How does a small helical protein grip a surface made mostly of loops, where aromatic rings and prolines lie beside histidines and charged groups? Burying nonpolar surface is generally favorable, but taking water away from a polar group has a cost. The target posing this problem is a metallo-beta-lactamase domain-containing protein from the PVC group, and its partner is a 74-residue minibinder.

Target sequence: MIIHTIVSGPFQTNAYVISCPATLQAAIIDPAPGSAPAIIDYLTKNHLLASKILLTHSHWDHIADVAPLKNKYKIPVYVHLLDANNVENPGSDGLPCWIDIEGTKPDHYVKAGEKVPVGNATFEVIETPGHTPGGICFYSQEEQLLFSGDTLFKGTIGNLSFPTARPSLMWGSLSKLARLPPDTRVLPGHGEATTIGAEEWLERAEEFFGN

Starting binder: IKVYDDSGLSREERIQFIRDQGAQFYDWARAHVGDLMTDEEILESFMNYVKGHDVGLTDEEVREIMREVISERN

Co-folded model of the target and the binder:
């Protein structure tokens, strides 16, 4: 599995293009504002076949470029049901947004344990509510990869102060991630990559980030 | 919340509008990304957003307004 990171938008959001070298199948994860041209250029130059768009959550800086990519490649959009309304109707979550975003009707509403193929690889959905009600991670044991969105960052967690957050659910969500193999690479929505094992505080997250 | 056409606004009203937008932008950015971005990176992000709109102020004026907004929060 090859991972290409495109950092864009006003909050330096990590959009990912992941590809299977054997099949040339690719998935797009969290296409941030302004990421679409770079994503298209990367896919074209590497002869990759865009197959799906995967969303960790629905905050506008993770969904802004879904519409142009779906319209260009005619590919399905995957998101958790509890976050789907803000993908279809951006701004409906009531949070401040400084850009205009075209809505997209999601094609698949994923849930815990669902398997999503990307070429020869398979990613399992882990439900991680907290930062948003429908926050999820995409996990591959075989690839040792976790796309954590805004649930887990290197050294910290996603904000829990927004009105749509579910703070009481975050600790159980982080406990799910703490049980993953320690060598699992964490590819977050913002900031640098880490591993589960490097985040030694993770089983005690509430002590550090709780009130 | 967006930077809108300021038709009919005085210069003083344009300055206040940009200050209010900058304050909301900074507070949201700090809440959303915490220490993952510096104040200067947040300022430059606001400048890039404002460049997409005709606000009737120079880039230097908008930067100074934003620096004041940030300094009031430190």
């Amino acid at each position: 599995m090859i991972i290409h990171t495109i950092v864009s938008g006003p909050f330096q959001t990590n959009a990912y293009v992941i590809s299977c070298p054997a099949t040339l199948q690719a998935a797009i994860i969290d296409p941030a504002p302004g990421s679409a041209p770079a994503i298209i250029d990367y896919l074209t130059k590497n002869h990759l076949l865009a197959s799906k768009i995967l969303l960790t959550h629905s905050h506008w800086d993770h969904i802004a470029d879904v519409a142009p990519l779906k319209n260009k490649y005619k590919i399905p959009v995957y998101v958790h049901l509890l976050d789907a309304n803000n993908v279809e109707n951006p701004g409906s979550d009531g949070l401040p947004c400084w850009i205009d975003i075209e809505g997209t009707k999601p094609d698949h509403y994923v849930k815990a344990g669902e398997k999503v193929p990307v070429g020869n690889a398979t990613f399992e959905v882990i439900e991680t509510p907290g930062h948003t009600p429908g926050g999820i991670c995409f996990y591959s044991q075989e690839e040792q990869l976790l796309f954590s969105g805004d649930t887990l960052f290197k050294g910290t967690i996603g904000n829990l102060s927004f009105p749509t957050a579910r703070p009481s659910l975050m600790w159980g969500s982080l406990s799910k991630l703490a049980r993953l193999p320690p060598d699992t690479r964490v590819l977050p929505g913002h900031g640098e990559a880490t591993t589960i094992g490097a985040e030694e505080w993770l089983e005690r997250a509430e002590e550090f980030f709780g009130n | 919340i967006k930077v809108y056409d300021d038709s009919g606004l005085s210069r003083e009203e344009r300055i206040q509008f940009i200050r209010d937008q900058g304050a909301q932008f900074y507070d949201w950015a700090r809440a959303h990304v915490g220490d993952l971005m510096t104040d200067e990176e947040i300022l430059e992000s606001f400048m890039n957003y404002v460049k997409g709109h005709d606000v009737g102020l120079t880039d230097e004026e908008v930067r100074e307004i934003m620096r004041e907004v940030i300094s009031e929060r430190n």

Every structure and outcome here comes from computational prediction, with nothing measured in an experiment.

## Variant 1: position 37

What does M37H do to the starting design? It is predicted to impair binding severely. Binder Met37 sits in a loop, against target Phe11 and Gln12. The variant cannot be placed reliably on the target, so we can only infer that a polar ring substitutes badly for a flexible, nonpolar chain. The start remains the running best.

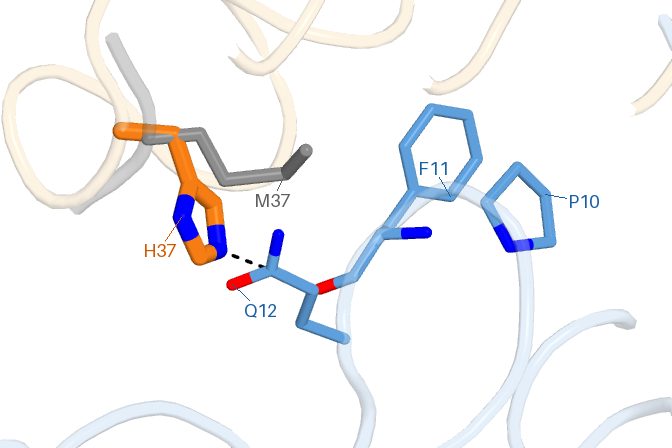
M37H is shown near target Pro10, Phe11 and Gln12, with the old side chain gray, the new one orange and target residues blue. Only one of the repeated predictions is pictured each time, with dashes for its possible hydrogen bonds; the text counts only contacts that most of the models share.

## Variant 2: position 45

How does S45N, in helix 2, fare? The variant is a poorer predicted binder and is set aside. Binder Ser45 rests on target Pro10 and hydrogen-bonds to its backbone. Asparagine may be too long to make that bond, though the modelled complex is too uncertain to tell.

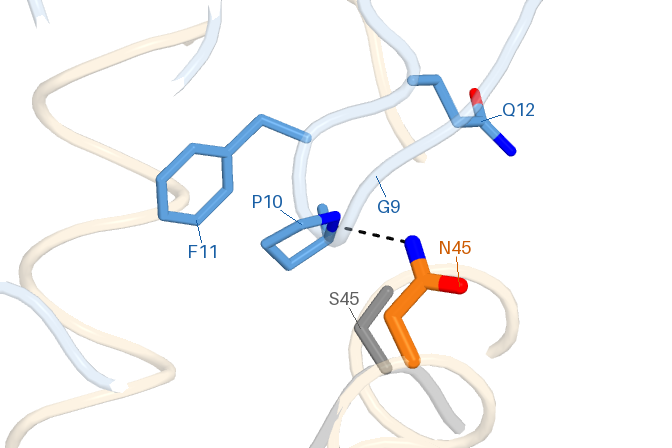
S45N is shown beside target Gly9, Pro10, Phe11 and Gln12.

## Variant 3: positions 33 and 41

What comes of adding two tyrosines, V33Y+E41Y? The pair is predicted to be strongly deleterious and is dropped. Binder Val33, in helix 1, lies against target His190, while binder Glu41, in helix 2, grazes target Gln12. No dependable arrangement emerges for the variant. Crowding at position 33 is plausible, but neither mutation is tested alone.

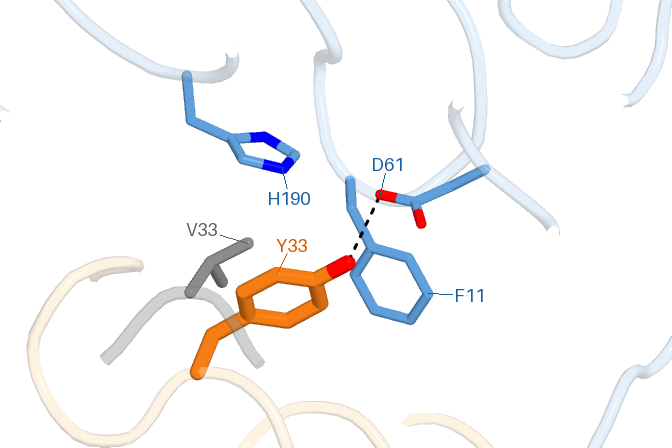
V33Y is shown with target Phe11, Asp61 and His190.

## Variant 4: positions 3 and 32

How does V3N+H32I compare with the start? It is a better predicted binder and becomes the running best. Binder His32, in helix 1, contacts target Phe11 and Phe162 and hydrogen-bonds to Asp61 and His190. Ile32 gives up those bonds and nestles against the two phenylalanines and His190. A backbone hydrogen bond between binder Ile1 and target Cys97 also disappears.

Binder position 3 has no lasting contact either way. The likelier explanation is therefore that a nonpolar side chain suits the rings around position 32, although the two mutations are not separated.

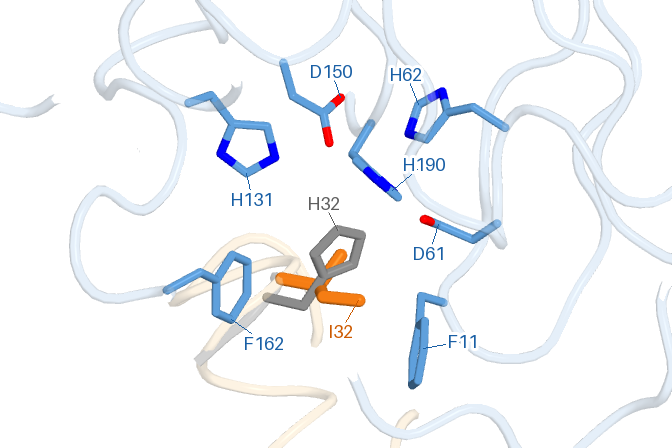
H32I is shown among target residues including Phe11, Asp61, Phe162 and His190.

## Variant 5: positions 2, 25 and 31

What is the effect of K2M+F25I+A31K? The set is predicted to be neutral and is not kept. Binder Met2 lacks the salt bridge from Lys2 to target Asp100. Binder Ile25 only brushes target Phe11, whereas Phe25 covers both Pro10 and Phe11. Binder Lys31, like alanine, touches target Phe162 and hydrogen-bonds through its backbone to Asn159. The contacts do not explain why the losses go unpunished.

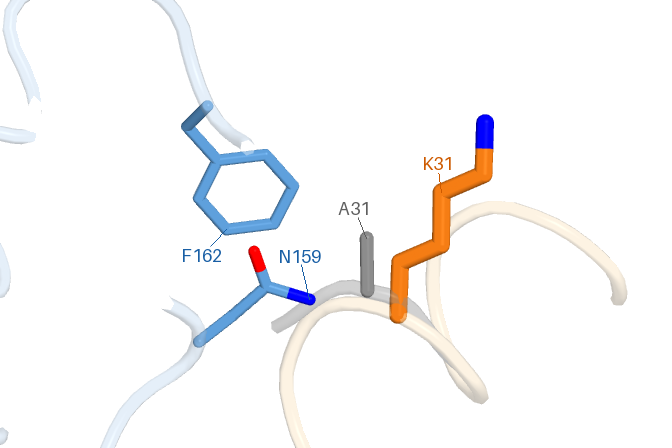
A31K is shown next to target Asn159 and Phe162.

## Variant 6: positions 1 and 49

Where does I1M+Y49L lead? It is predicted to improve binding, and both mutations are carried forward. Binder Tyr49, in helix 2, leans on target Trp98, while Leu49 only skims Pro10, Trp98 and Ile99. Binder residue 1 has no stable contact before or after, but binder Gln21 gains a hydrogen bond to target Trp98. Perhaps the smaller leucine lets the binder settle differently around that tryptophan.

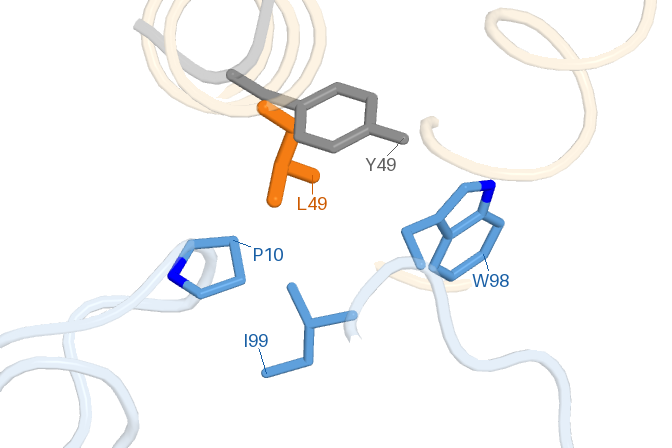
Y49L is shown with target Pro10, Trp98 and Ile99.

## Variant 7: position 36

Does L36H change the picture? Predicted binding is about the same, and leucine stays. In the binder's loop, Leu36 meets target Phe153 and His190, whereas His36 meets His190 and Gly191. Binder Val33 also loses touch with target His190. The histidine's new footing may roughly offset these losses.

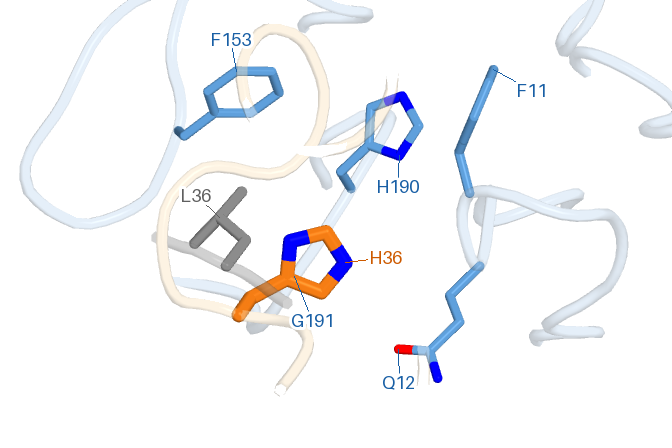
L36H is shown near target Phe153, His190 and Gly191.

## Variant 8: positions 32, 33 and 41

What happens with I32V+V33L+E41S? The result is a poorer predicted binder, so the running best stands. Binder Val32, one carbon smaller than isoleucine, keeps target Phe11 and Phe162 but no longer reaches His190. Binder Leu33 retains valine's partners, target Phe11 and His190, and binder residue 41 still just grazes target Gln12. Looser filling at position 32 may be the cost, despite a new contact between binder Lys2 and target Trp98.

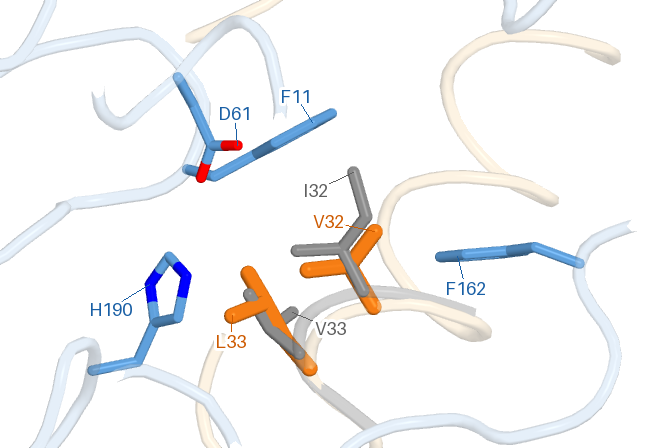
I32V and V33L are shown with target Phe11, Asp61, Phe162 and His190.

## Variant 9: positions 31 to 33

How does helix 1 take A31L+I32R+V33T? The combination is predicted to impair binding greatly and is discarded. Binder Arg32 forms a salt bridge with target Asp61 and a hydrogen bond to His59, and binder Leu31 adds packing against target Asn159. However, binder residues 32 and 33 both lose target His190. The new polar bonds may fail to repay that loss and the cost of burying a charge.

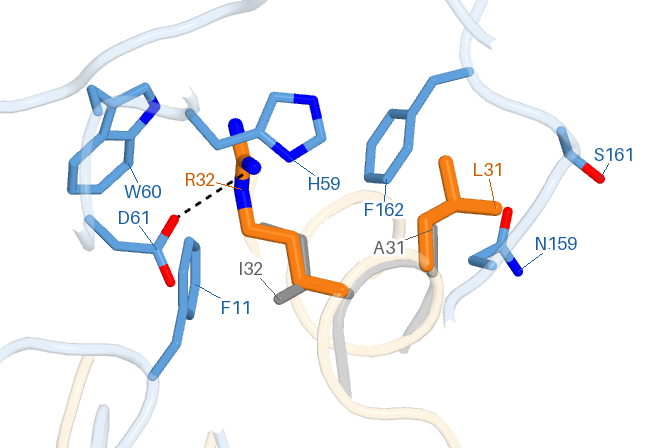
I32R and A31L are shown among target Phe11, His59, Asp61, Asn159 and Phe162.

## Variant 10: position 28

What does W28L do on its own? It is predicted to be beneficial and joins the running best. Before the mutation, binder Trp28, in helix 1, contacts target Leu95, Pro96, Trp98 and Phe162. Leucine keeps them all and adds Phe11, which tryptophan reaches in the starting design but no longer does here. The smaller side chain seems to fit better among these nonpolar groups than the rigid double ring.

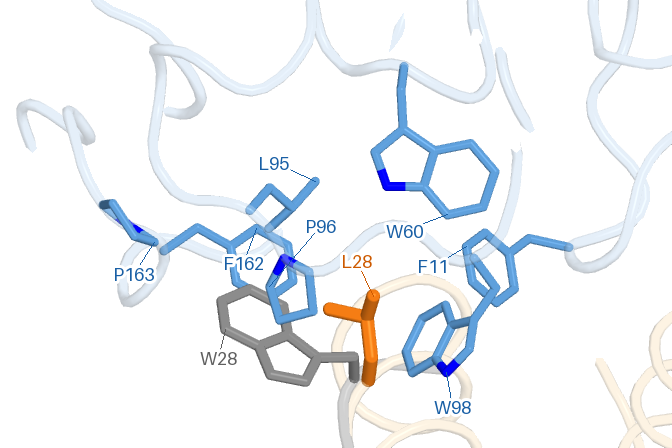
W28L is shown with target Phe11, Leu95, Pro96, Trp98 and Phe162.

## Variant 11: positions 31 and 35

How does A31L+D35G turn out? It is an equally good predicted binder, or nearly so, and is not adopted. Binder Leu31 preserves the backbone hydrogen bond to target Asn159 and the contact with Phe162, and also lies against Asn159. Binder position 35, in the loop, makes no persistent contact. A bond made through the backbone plausibly leaves some freedom in the side chain.

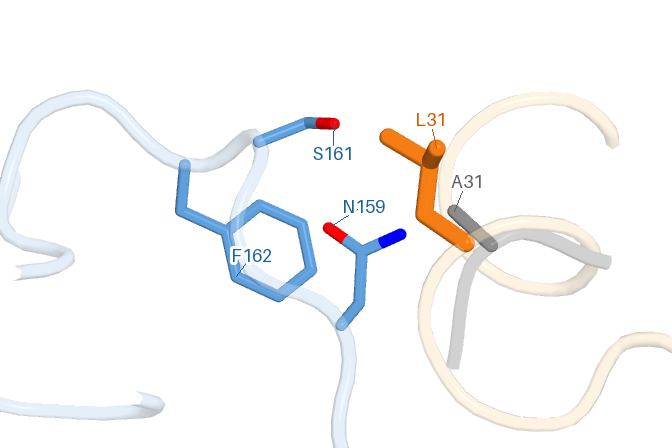
A31L is shown beside target Asn159, Ser161 and Phe162.

## Variant 12: positions 6, 21 and 28

What follows from D6L+Q21M+L28Y? Together they are predicted to improve binding, giving a new running best. Binder Tyr28 keeps all of leucine's partners and extends to target Trp60. Binder Met21, in helix 1, replaces a hydrogen bond to target Trp98 with packing on it, while binder position 6 remains without a regular partner. Elsewhere, binder Lys2 gains a hydrogen bond to the backbone of target Cys97 and a contact with Ile99.

A single ring may offer reach without tryptophan's width, but the gain belongs to the three mutations as a group.

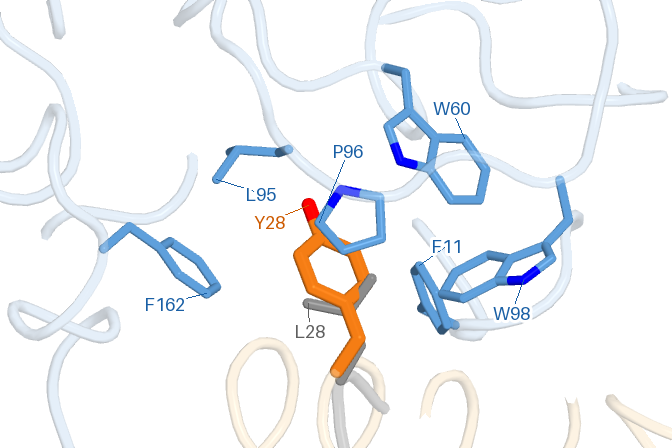
L28Y is shown among target Phe11, Trp60, Leu95, Pro96, Trp98 and Phe162.

## Variant 13: positions 1, 28 and 33

How does M1V+Y28W+V33F compare? It is a much poorer predicted binder and is not retained. Binder Trp28 loses target Phe11 and Trp60. Binder Phe33 still meets target Phe11 and His190, but nearby binder Leu36 comes away from target Phe153 and His190, suggesting that the added bulk displaces the loop. Binder residue 1 stays marginal. Binder Lys2 loses its bond to target Cys97, although binder Gln24 gains one to target Trp98.

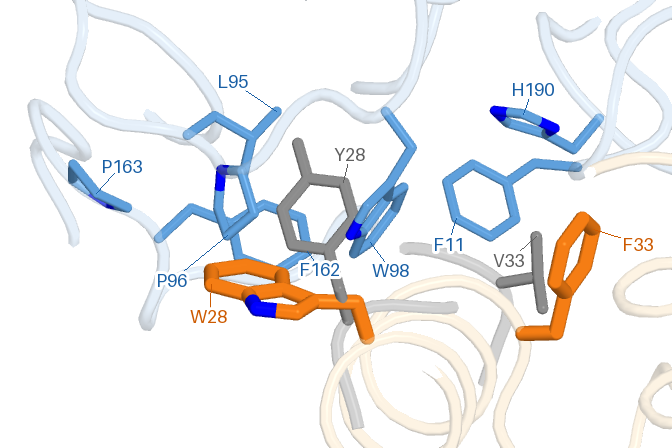
Y28W and V33F are shown with target Phe11, Leu95, Pro96, Trp98, Phe162 and His190.

## Variant 14: positions 28 and 36

What about Y28W+L36V? This pair is predicted to be highly deleterious, leaving the running best unchanged. Binder Trp28 again misses target Phe11 and Trp60, and the shorter binder Val36 contacts target Gly191 instead of Phe153 and His190. Either mutation could contribute, though variant 10 independently argues against tryptophan.

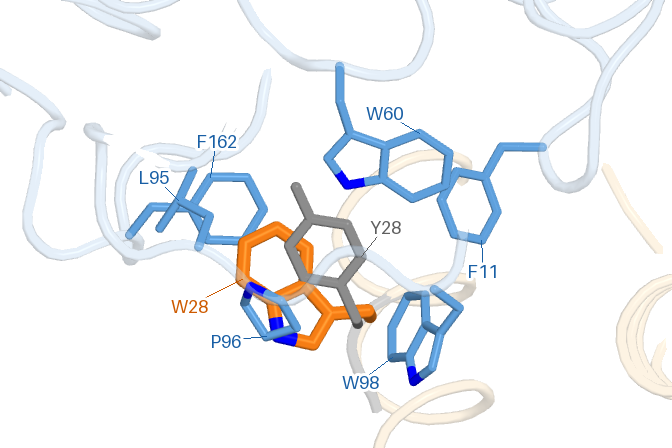
Y28W is shown near target Phe11, Trp60, Leu95, Pro96, Trp98 and Phe162.

## Variant 15: positions 4, 36 and 49

What does Y4F+L36A+L49Q bring? It is predicted to impair binding sharply and is left behind. Binder Ala36 gives up target Phe153 and His190 for a glancing touch on Gln12, and binder Gln49 rests on target Pro10 instead of Trp98. Binder residue 4 loses its faint contact with target Trp98, and the bond from binder Lys2 to target Cys97 goes too. Uncovering nonpolar surface in several places probably adds up.

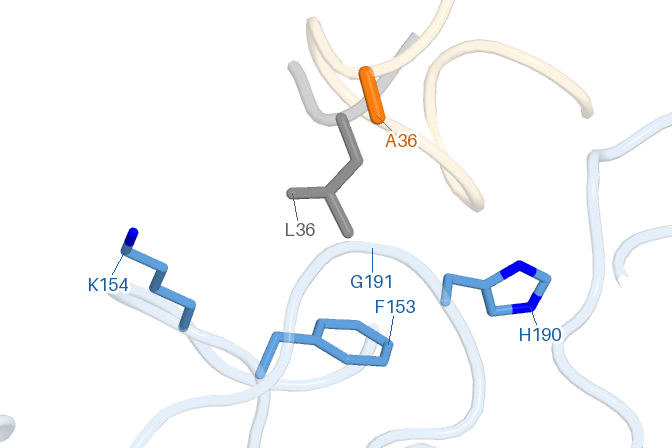
L36A is shown with target Phe153, Lys154, His190 and Gly191.

## Variant 16: positions 31 and 49

How do two beta-branched residues, A31T+L49V, perform? They make a poorer predicted binder, and neither is kept. Binder Thr31 touches target Asn159 and Phe162 but lacks the backbone hydrogen bond that alanine, lysine and leucine all make. Binder Val49 still reaches target Trp98. The missing bond may matter, as may the general tendency of beta-branched residues to destabilize helices.

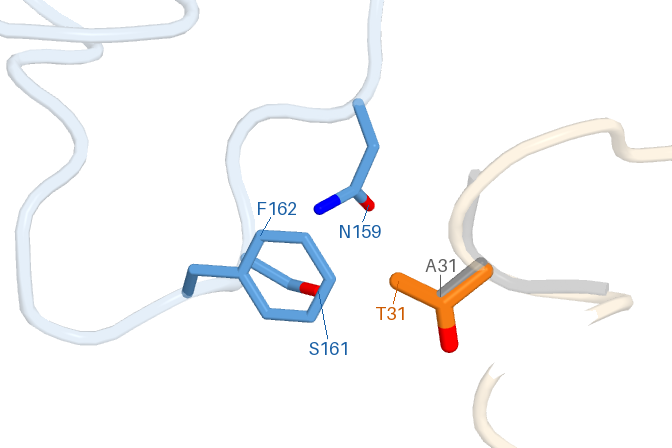
A31T is shown next to target Asn159, Ser161 and Phe162.

## Variant 17: positions 25 and 49

What is the result of F25V+L49N? The variant is a far poorer predicted binder and is not carried forward. Binder Phe25, in helix 1, spans target Pro10, Phe11 and Trp98, while valine reaches only Trp98. Binder Asn49 hydrogen-bonds to that tryptophan in place of leucine's packing, and binder Gln24 loses target Pro96. The new bond apparently cannot replace so much nonpolar contact.

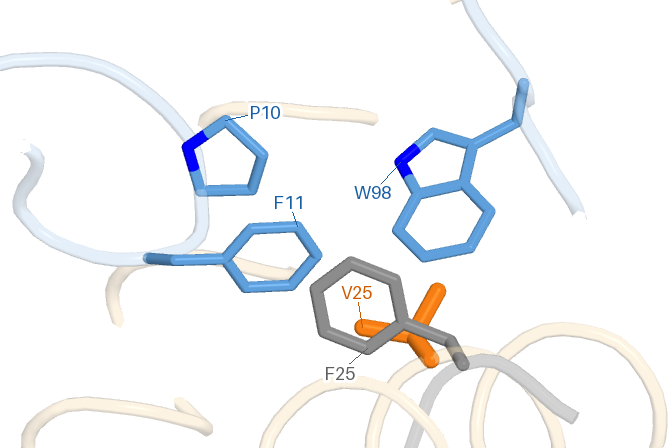
F25V is shown with target Pro10, Phe11 and Trp98.

## The overall best

Variant 12 is the best of the series, a far better predicted binder than the start, with a confidently modelled interface. Relative to the start it carries I1M+V3N+D6L+Q21M+W28Y+H32I+Y49L.

Its sequence: MKNYDLSGLSREERIQFIRDMGAQFYDYARAIVGDLMTDEEILESFMNLVKGHDVGLTDEEVREIMREVISERN

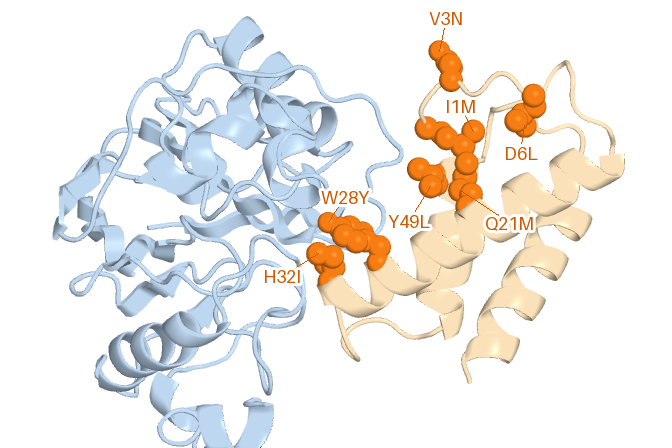
The whole complex is shown with the target pale blue, the binder pale orange and side chains that differ from the start as orange spheres.

## What this target wants

The predictions favor a largely nonpolar face on helix 1. Binder Met21, Phe25 and Tyr28 gather around target Trp98, helped by Leu49 from helix 2, while binder Phe25, Tyr28, Ala29, Ile32 and Val33 surround target Phe11. At binder position 28, leucine is preferred to tryptophan, and tyrosine appears in the best combination. At positions 32 and 33, the favored pair is isoleucine and valine, both reaching target His190.

In the binder's loop, the predictions favor methionine at 37 and a residue at 36 that reaches target His190, as leucine and histidine do. The hydrogen bonds in the best design involve backbone atoms: binder Ser45 with target Pro10, binder Lys2 with target Cys97 and Trp98, and binder Ala31 with target Asn159. Position 31 appears to accept longer side chains that preserve its bond.

The predictions argue against binder Trp28, His37 and Asn45, each compared through a single mutation. With less certainty, because the mutations come in groups, they also disfavor aromatic rings at 33, arginine or valine at 32, threonine at 31, short side chains at 25 and 36, and amides or valine at 49. Overall, they favor a close nonpolar fit over extra polar bonds gained at its expense.